A minibinder against a Bacillaceae polyketide cyclase/dehydrase

The starting design is a 70-residue minibinder that lies against a polyketide cyclase/dehydrase from Bacillaceae, or possibly one domain of that protein. Nothing here is measured: every structure is computed, and every effect on binding is a prediction drawn from the modelled interface.

Target sequence: MKFCFELLVNTSPEKVWKLYADVNRWYQWDSKLKKITLEGNFSIGSTGTIEVESQPLVPYEIVNVQENKSFCTKTTIPSFGEIYFNHEITKVYEKCTIKHTVELKDGKANEHSINLLKNLFSDVPKAVLSIKELVEN

Starting design: EMRFTITIDGDEFVFTSRNERSLDKFLPLIAIASEFFGDDDEAIVKALLAFANGDDDDDDLEVTVRRERR

The binder's first strand runs alongside the target's first strand, with binder R3, T5 and T7 making backbone hydrogen bonds to target E6, C4 and K2. Between them, binder M2, F4, I6 and I8 reach a largely hydrophobic surface formed by target M1, F3, F5, L7 and F121. The binder's first helix, through L23, F26, L27, I30, S34 and F37, rests against the same strand and the target's helical region from I114 to L129. Mutations are always in the binder, and each variant is built on and compared with the best design so far, called the reference.

The first variant, F4M/I30L, scores above the starting design. Both positions keep their partners: M4 meets target F121, and L30 sits against target F3, K118 and F121. Elsewhere, binder D9 gains a hydrogen bond to the backbone of target A109 and binder R3 leans on target E6, while binder T5, T7 and S34 lose some packing. Flexible methionine and differently branched leucine may fit better around F121, though their contributions cannot be separated. This variant becomes the reference.

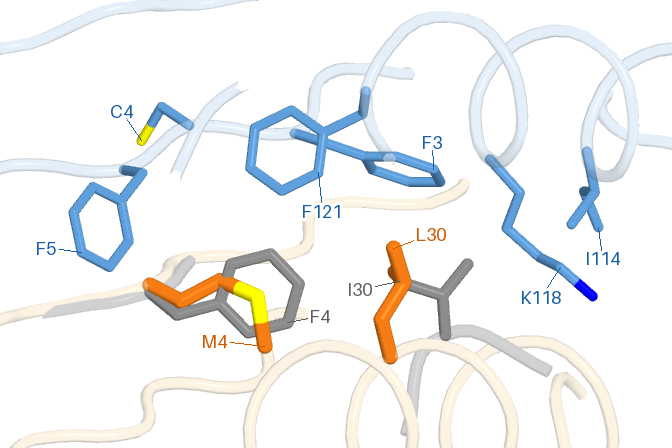
F4M and I30L near target F3, K118 and F121, with old side chains in gray, new ones in orange and target residues in blue. The close-ups each come from a single predicted structure, whose polar contacts are dashed; only those that persist from model to model count as bonds in the text.

D9Q/A31Y scores level with the reference. Q9 still touches target A109 but loses the hydrogen bond to its backbone and the contact with target K108. Y31 reaches target K118, which alanine only grazed. The loss and gain may cancel, or both may matter little, and neither mutation is kept.

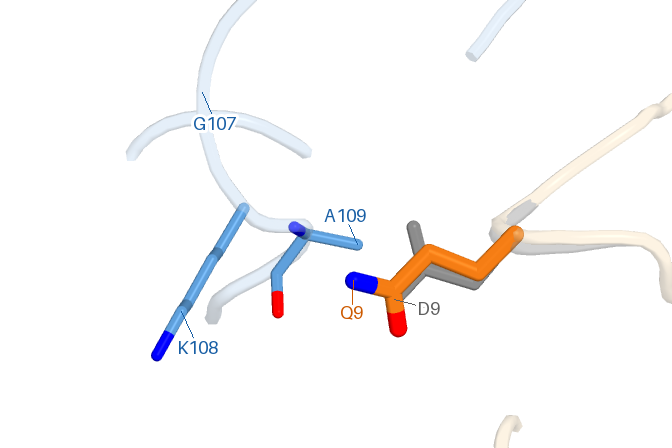
D9Q beside target G107, K108 and A109.

L23I/S34V scores above the reference. I23 meets the same target residues as leucine, F5, P125 and L129, whereas V34 makes a hydrophobic contact with target I114 that the small, polar serine scarcely made. Binder L27 also gains target P125, and binder F37 loses target A109. Better cover of I114 is a plausible reason for the gain, but the mutations arrive together, and both are carried forward.

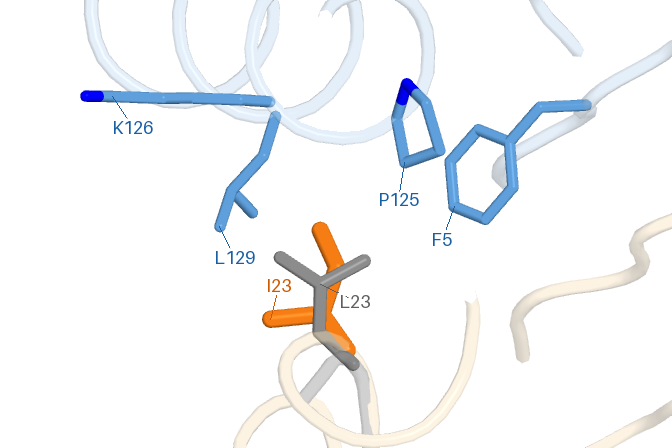
L23I among target F5, P125, K126 and L129.

With R3F/I6K, the design scores far below the reference. The prediction no longer settles on a reliable placement, so the new contacts cannot be read. Previously, R3 paired with target E6 and I6 lay against target F3. A lysine at position 6 would push a charge into a hydrophobic seam, a likely cause of the drop, although the phenylalanine may contribute. The variant is discarded.

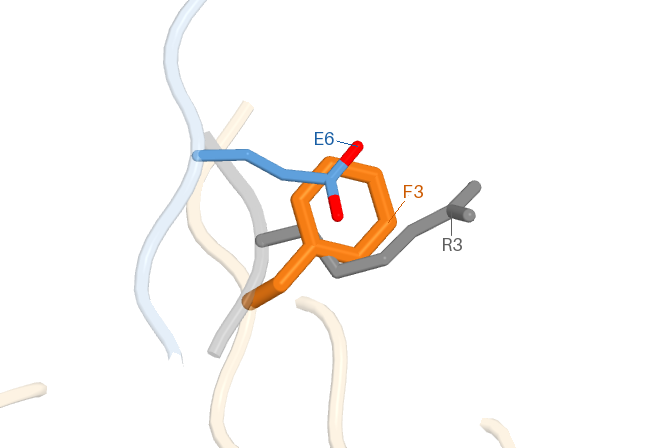
R3F near target E6, with the variant laid onto the earlier design's pose.

E1N/R3Q makes no appreciable difference, and the reference stands. N1 keeps the backbone hydrogen bond that glutamate made to target L8, and Q3 retains both the backbone bond and the packing with target E6. Strand pairing uses main-chain atoms, which probably explains why both charges can be removed. Arginine itself thus appears dispensable at position 3.

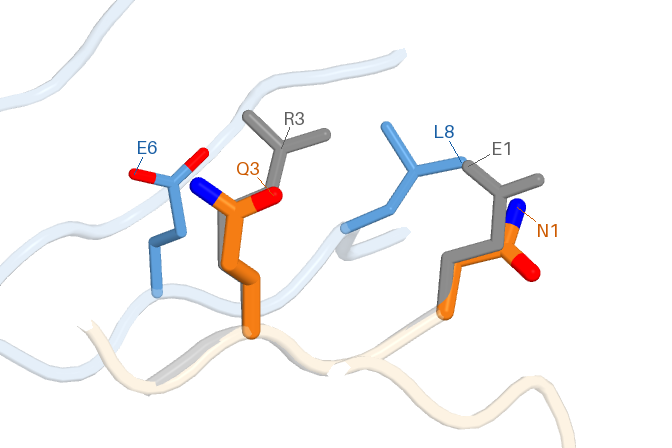
E1N and R3Q opposite target L8 and E6.

The variant I23F/L30Q scores about even with the reference and is set aside. The larger F23 still meets target F5, P125 and L129. Q30 keeps target F3 and K118 and loses F121, but its amide forms a hydrogen bond to the backbone of K118. That bond may compensate for placing a polar group where leucine was.

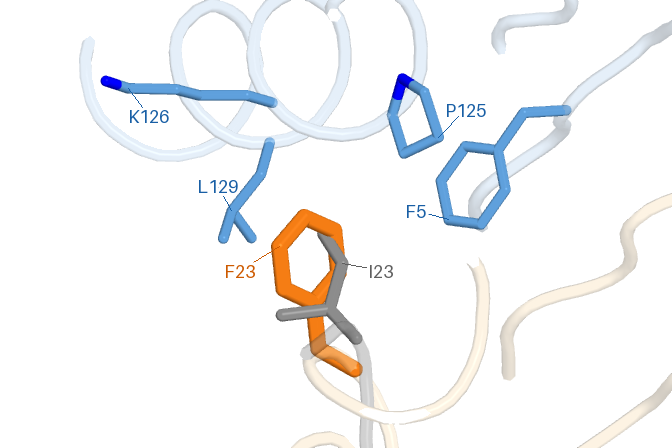
I23F beside target F5, P125, K126 and L129.

For E1R/F37N, the score is again essentially unchanged. R1 holds the backbone bond to target L8 despite the reversed charge. N37 makes no lasting contact with the target, but F37 only brushes target I114 in the reference, so there seems little to lose. Neither mutation is adopted.

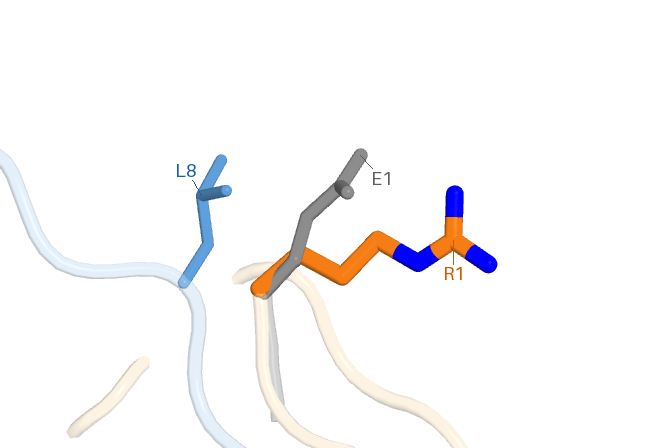
E1R opposite target L8.

L30Q/F37S also ties with the reference, which stays in place. Q30 again bonds to the backbone of target K118 and rests against that residue, this time without either F3 or F121 of the target. S37 makes no consistent contact, and binder L27 loses target P125. That so much packing can go without a clear penalty suggests that the glutamine's hydrogen bond is a workable substitute.

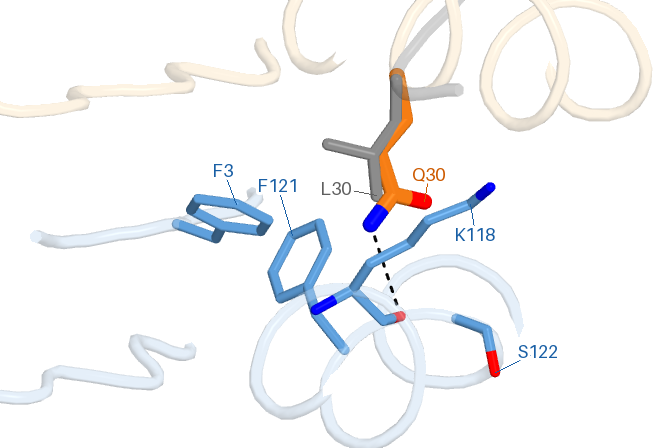
L30Q near target F3, K118, F121 and S122.

E1I/E20Y scores neither above nor below the reference. I1 preserves the backbone bond to target L8. Y20 gives up glutamate's salt bridge with target K132, but still lies against that lysine and forms a hydrogen bond to the backbone of target L8. Binder R3 meanwhile gains a salt bridge with target E6. The exchange of polar contacts brings no net benefit and is not retained.

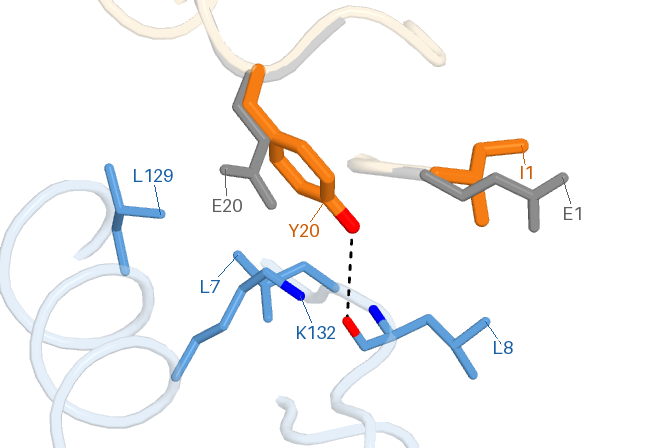
E1I and E20Y with target L7, L8, L129 and K132.

The single mutation F37Y leaves the score about where it was. Tyrosine settles against target I114 more fully than phenylalanine does. Together with the asparagine and serine variants, this suggests that the end of the binder helix contributes little whether it touches the target or not. F37 remains.

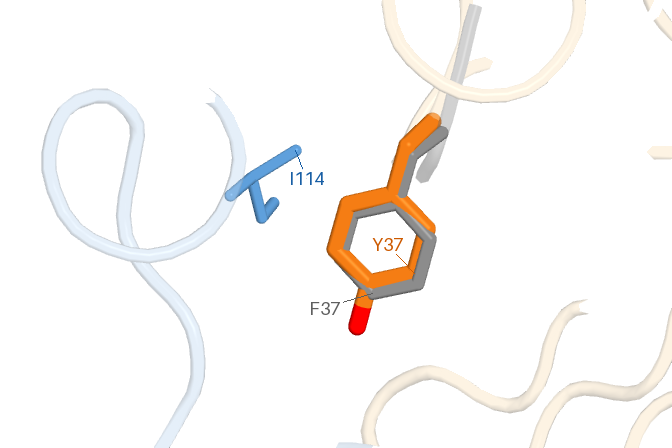
F37Y beside target I114.

T7V/A47I scores on a par with the reference. V7, similar in shape to threonine, keeps the backbone bond to target K2 and adds some packing against it. Position 47, in the binder's second helix, has no lasting target contact as either alanine or isoleucine. Both mutations are left behind.

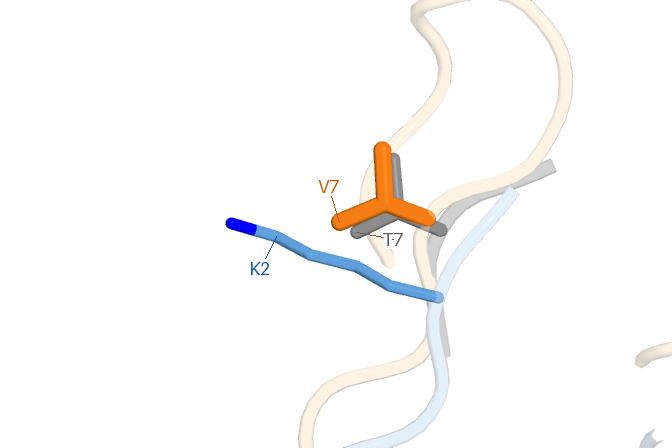
T7V opposite target K2.

E1M has no clear effect on the score and is not kept. Methionine makes the same backbone bond to target L8 as glutamate, asparagine, arginine and isoleucine. Binder position 1 appears indifferent to charge and polarity.

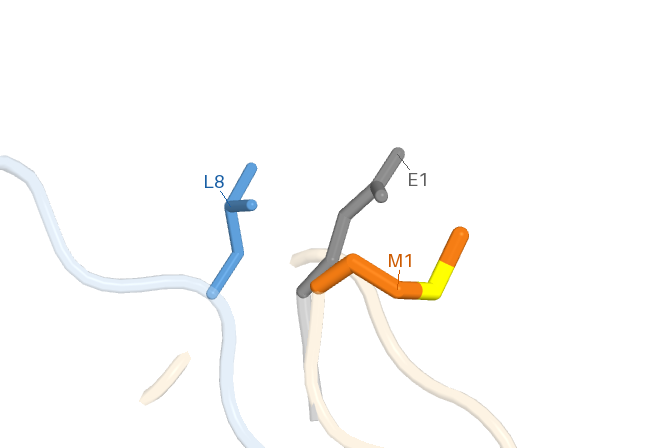
E1M opposite target L8.

T7I likewise matches the reference without replacing it. The backbone bond to target K2 persists. Threonine, valine and isoleucine all branch at the beta carbon and suit a strand, so that shared property may be enough here, with no need for a hydroxyl.

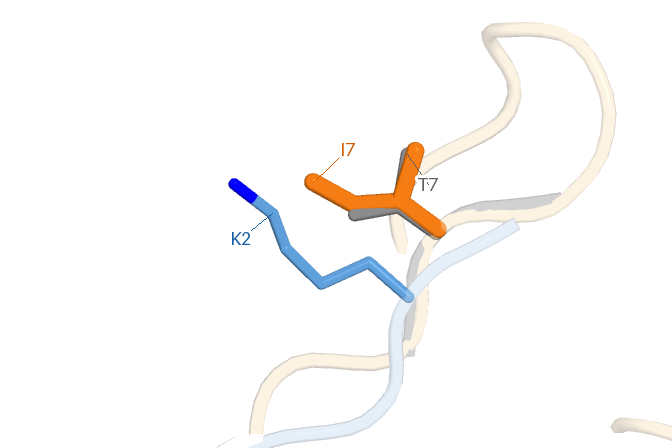
T7I opposite target K2.

V34A scores much the same as the reference. Alanine withdraws from target I114 and only skims it. This tempers the reading of L23I/S34V: valine's contact with I114 is unlikely to explain that gain alone, which may owe something to I23 or to the removal of serine. V34 stays.

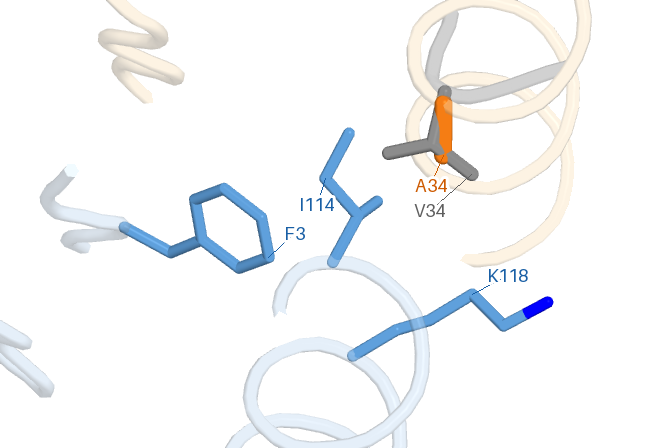
V34A near target F3, I114 and K118.

With F26V, the score holds steady. The smaller side chain still meets target F5 and also touches target P125, while binder M2 loses target L7. An aromatic ring appears unnecessary at position 26, but valine offers no advantage and is not adopted.

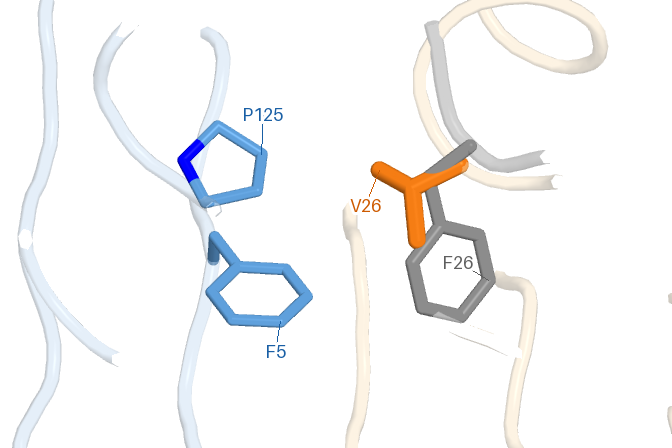
F26V beside target F5 and P125.

E20I comes out level with the reference too. Isoleucine loses the salt bridge and packing with target K132 and instead touches target L129. As with tyrosine, a different contact seems able to stand in for the charge pair. E20 is retained.

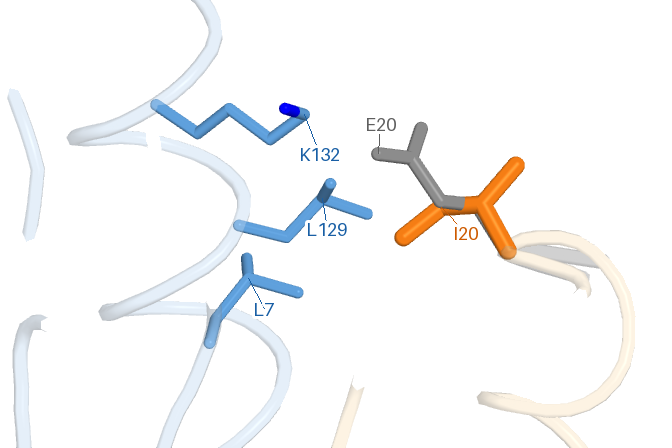
E20I near target L7, L129 and K132.

A33V scores above the reference. Neither alanine nor valine makes a lasting target contact at this position, and the only contact gained is between the neighbouring binder V34 and target K118. The larger side chain may adjust how the helix sits, but the contacts do not establish the cause. The mutation is carried forward.

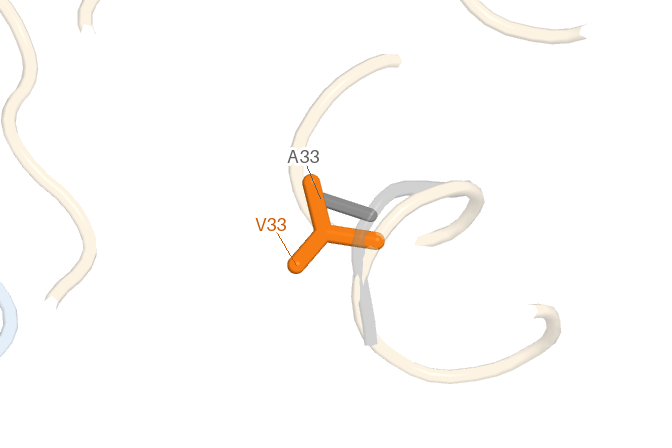
A33V, with no target residue close enough to be drawn.

I8V/F26E scores far below this new reference and is discarded. V8 keeps target M1 and I114 but no longer reaches target F3, while E26 brings a carboxylate against target F5 and P125. Binder M2 loses target L7 and binder L27 loses target P125, although binder T5 regains target C4. Since valine is tolerated at position 26, loss of the ring is an unlikely explanation. The charge on a hydrophobic surface, the gap beside F3, or both may be responsible.

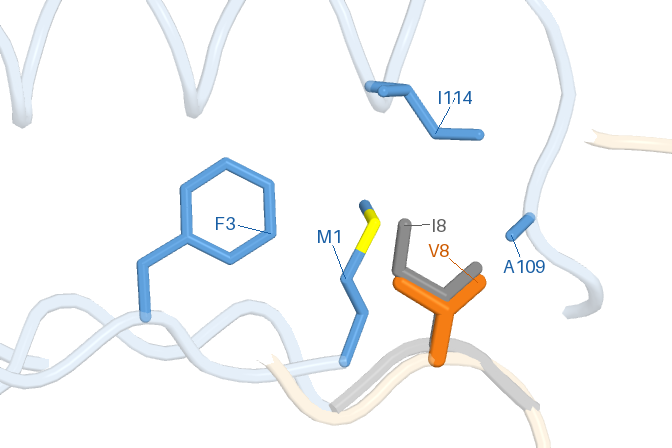
I8V among target M1, F3, A109 and I114.

The best design overall is F4M/L23I/I30L/A33V/S34V. It scores far above the starting design, and its interface is predicted with confidence.

Final design: EMRMTITIDGDEFVFTSRNERSIDKFLPLLAIVVEFFGDDDEAIVKALLAFANGDDDDDDLEVTVRRERR

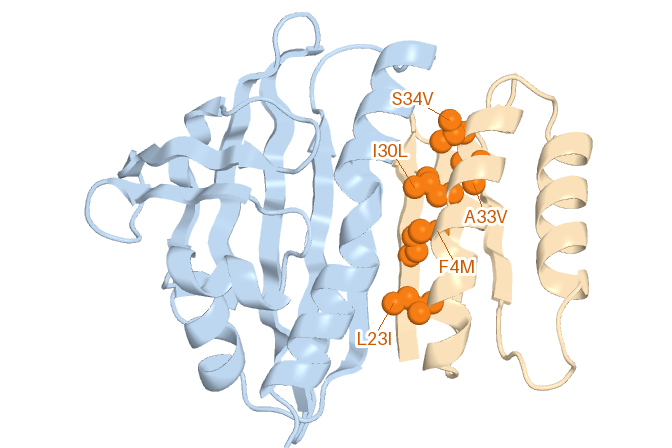
The whole final complex, with the target in pale blue, the binder in pale orange and the side chains that differ from the start as orange spheres.

The predictions favor a binder that pairs its backbone with target K2, C4, E6 and L8 and covers the adjoining hydrophobic surface. The pairing positions tolerate variety: binder position 1 accepts charged, polar or hydrophobic residues, position 3 arginine or glutamine, and position 7 any of the beta-branched residues. The hydrophobic cover comes from binder M2 at target F5 and L7, M4 at target F121, I6 and I8 at target F3, and I23, F26, L27 and L30 along target F5, K118, F121, P125 and L129.

These covering positions are best kept nonpolar, with room for different sizes at 23 and 26, although position 30 also accepts a glutamine that bonds to the target backbone. Valine is favored over alanine at 33, apparently indirectly, and valine or alanine serves at 34. Extra contacts at 37 and the salt bridge at 20 make little predicted difference. The changes to avoid are those that bring charge into the hydrophobic seam at binder positions 6 and 26, and possibly shortening I8 or placing phenylalanine at 3, bearing in mind that each of these is seen only as part of a double mutation.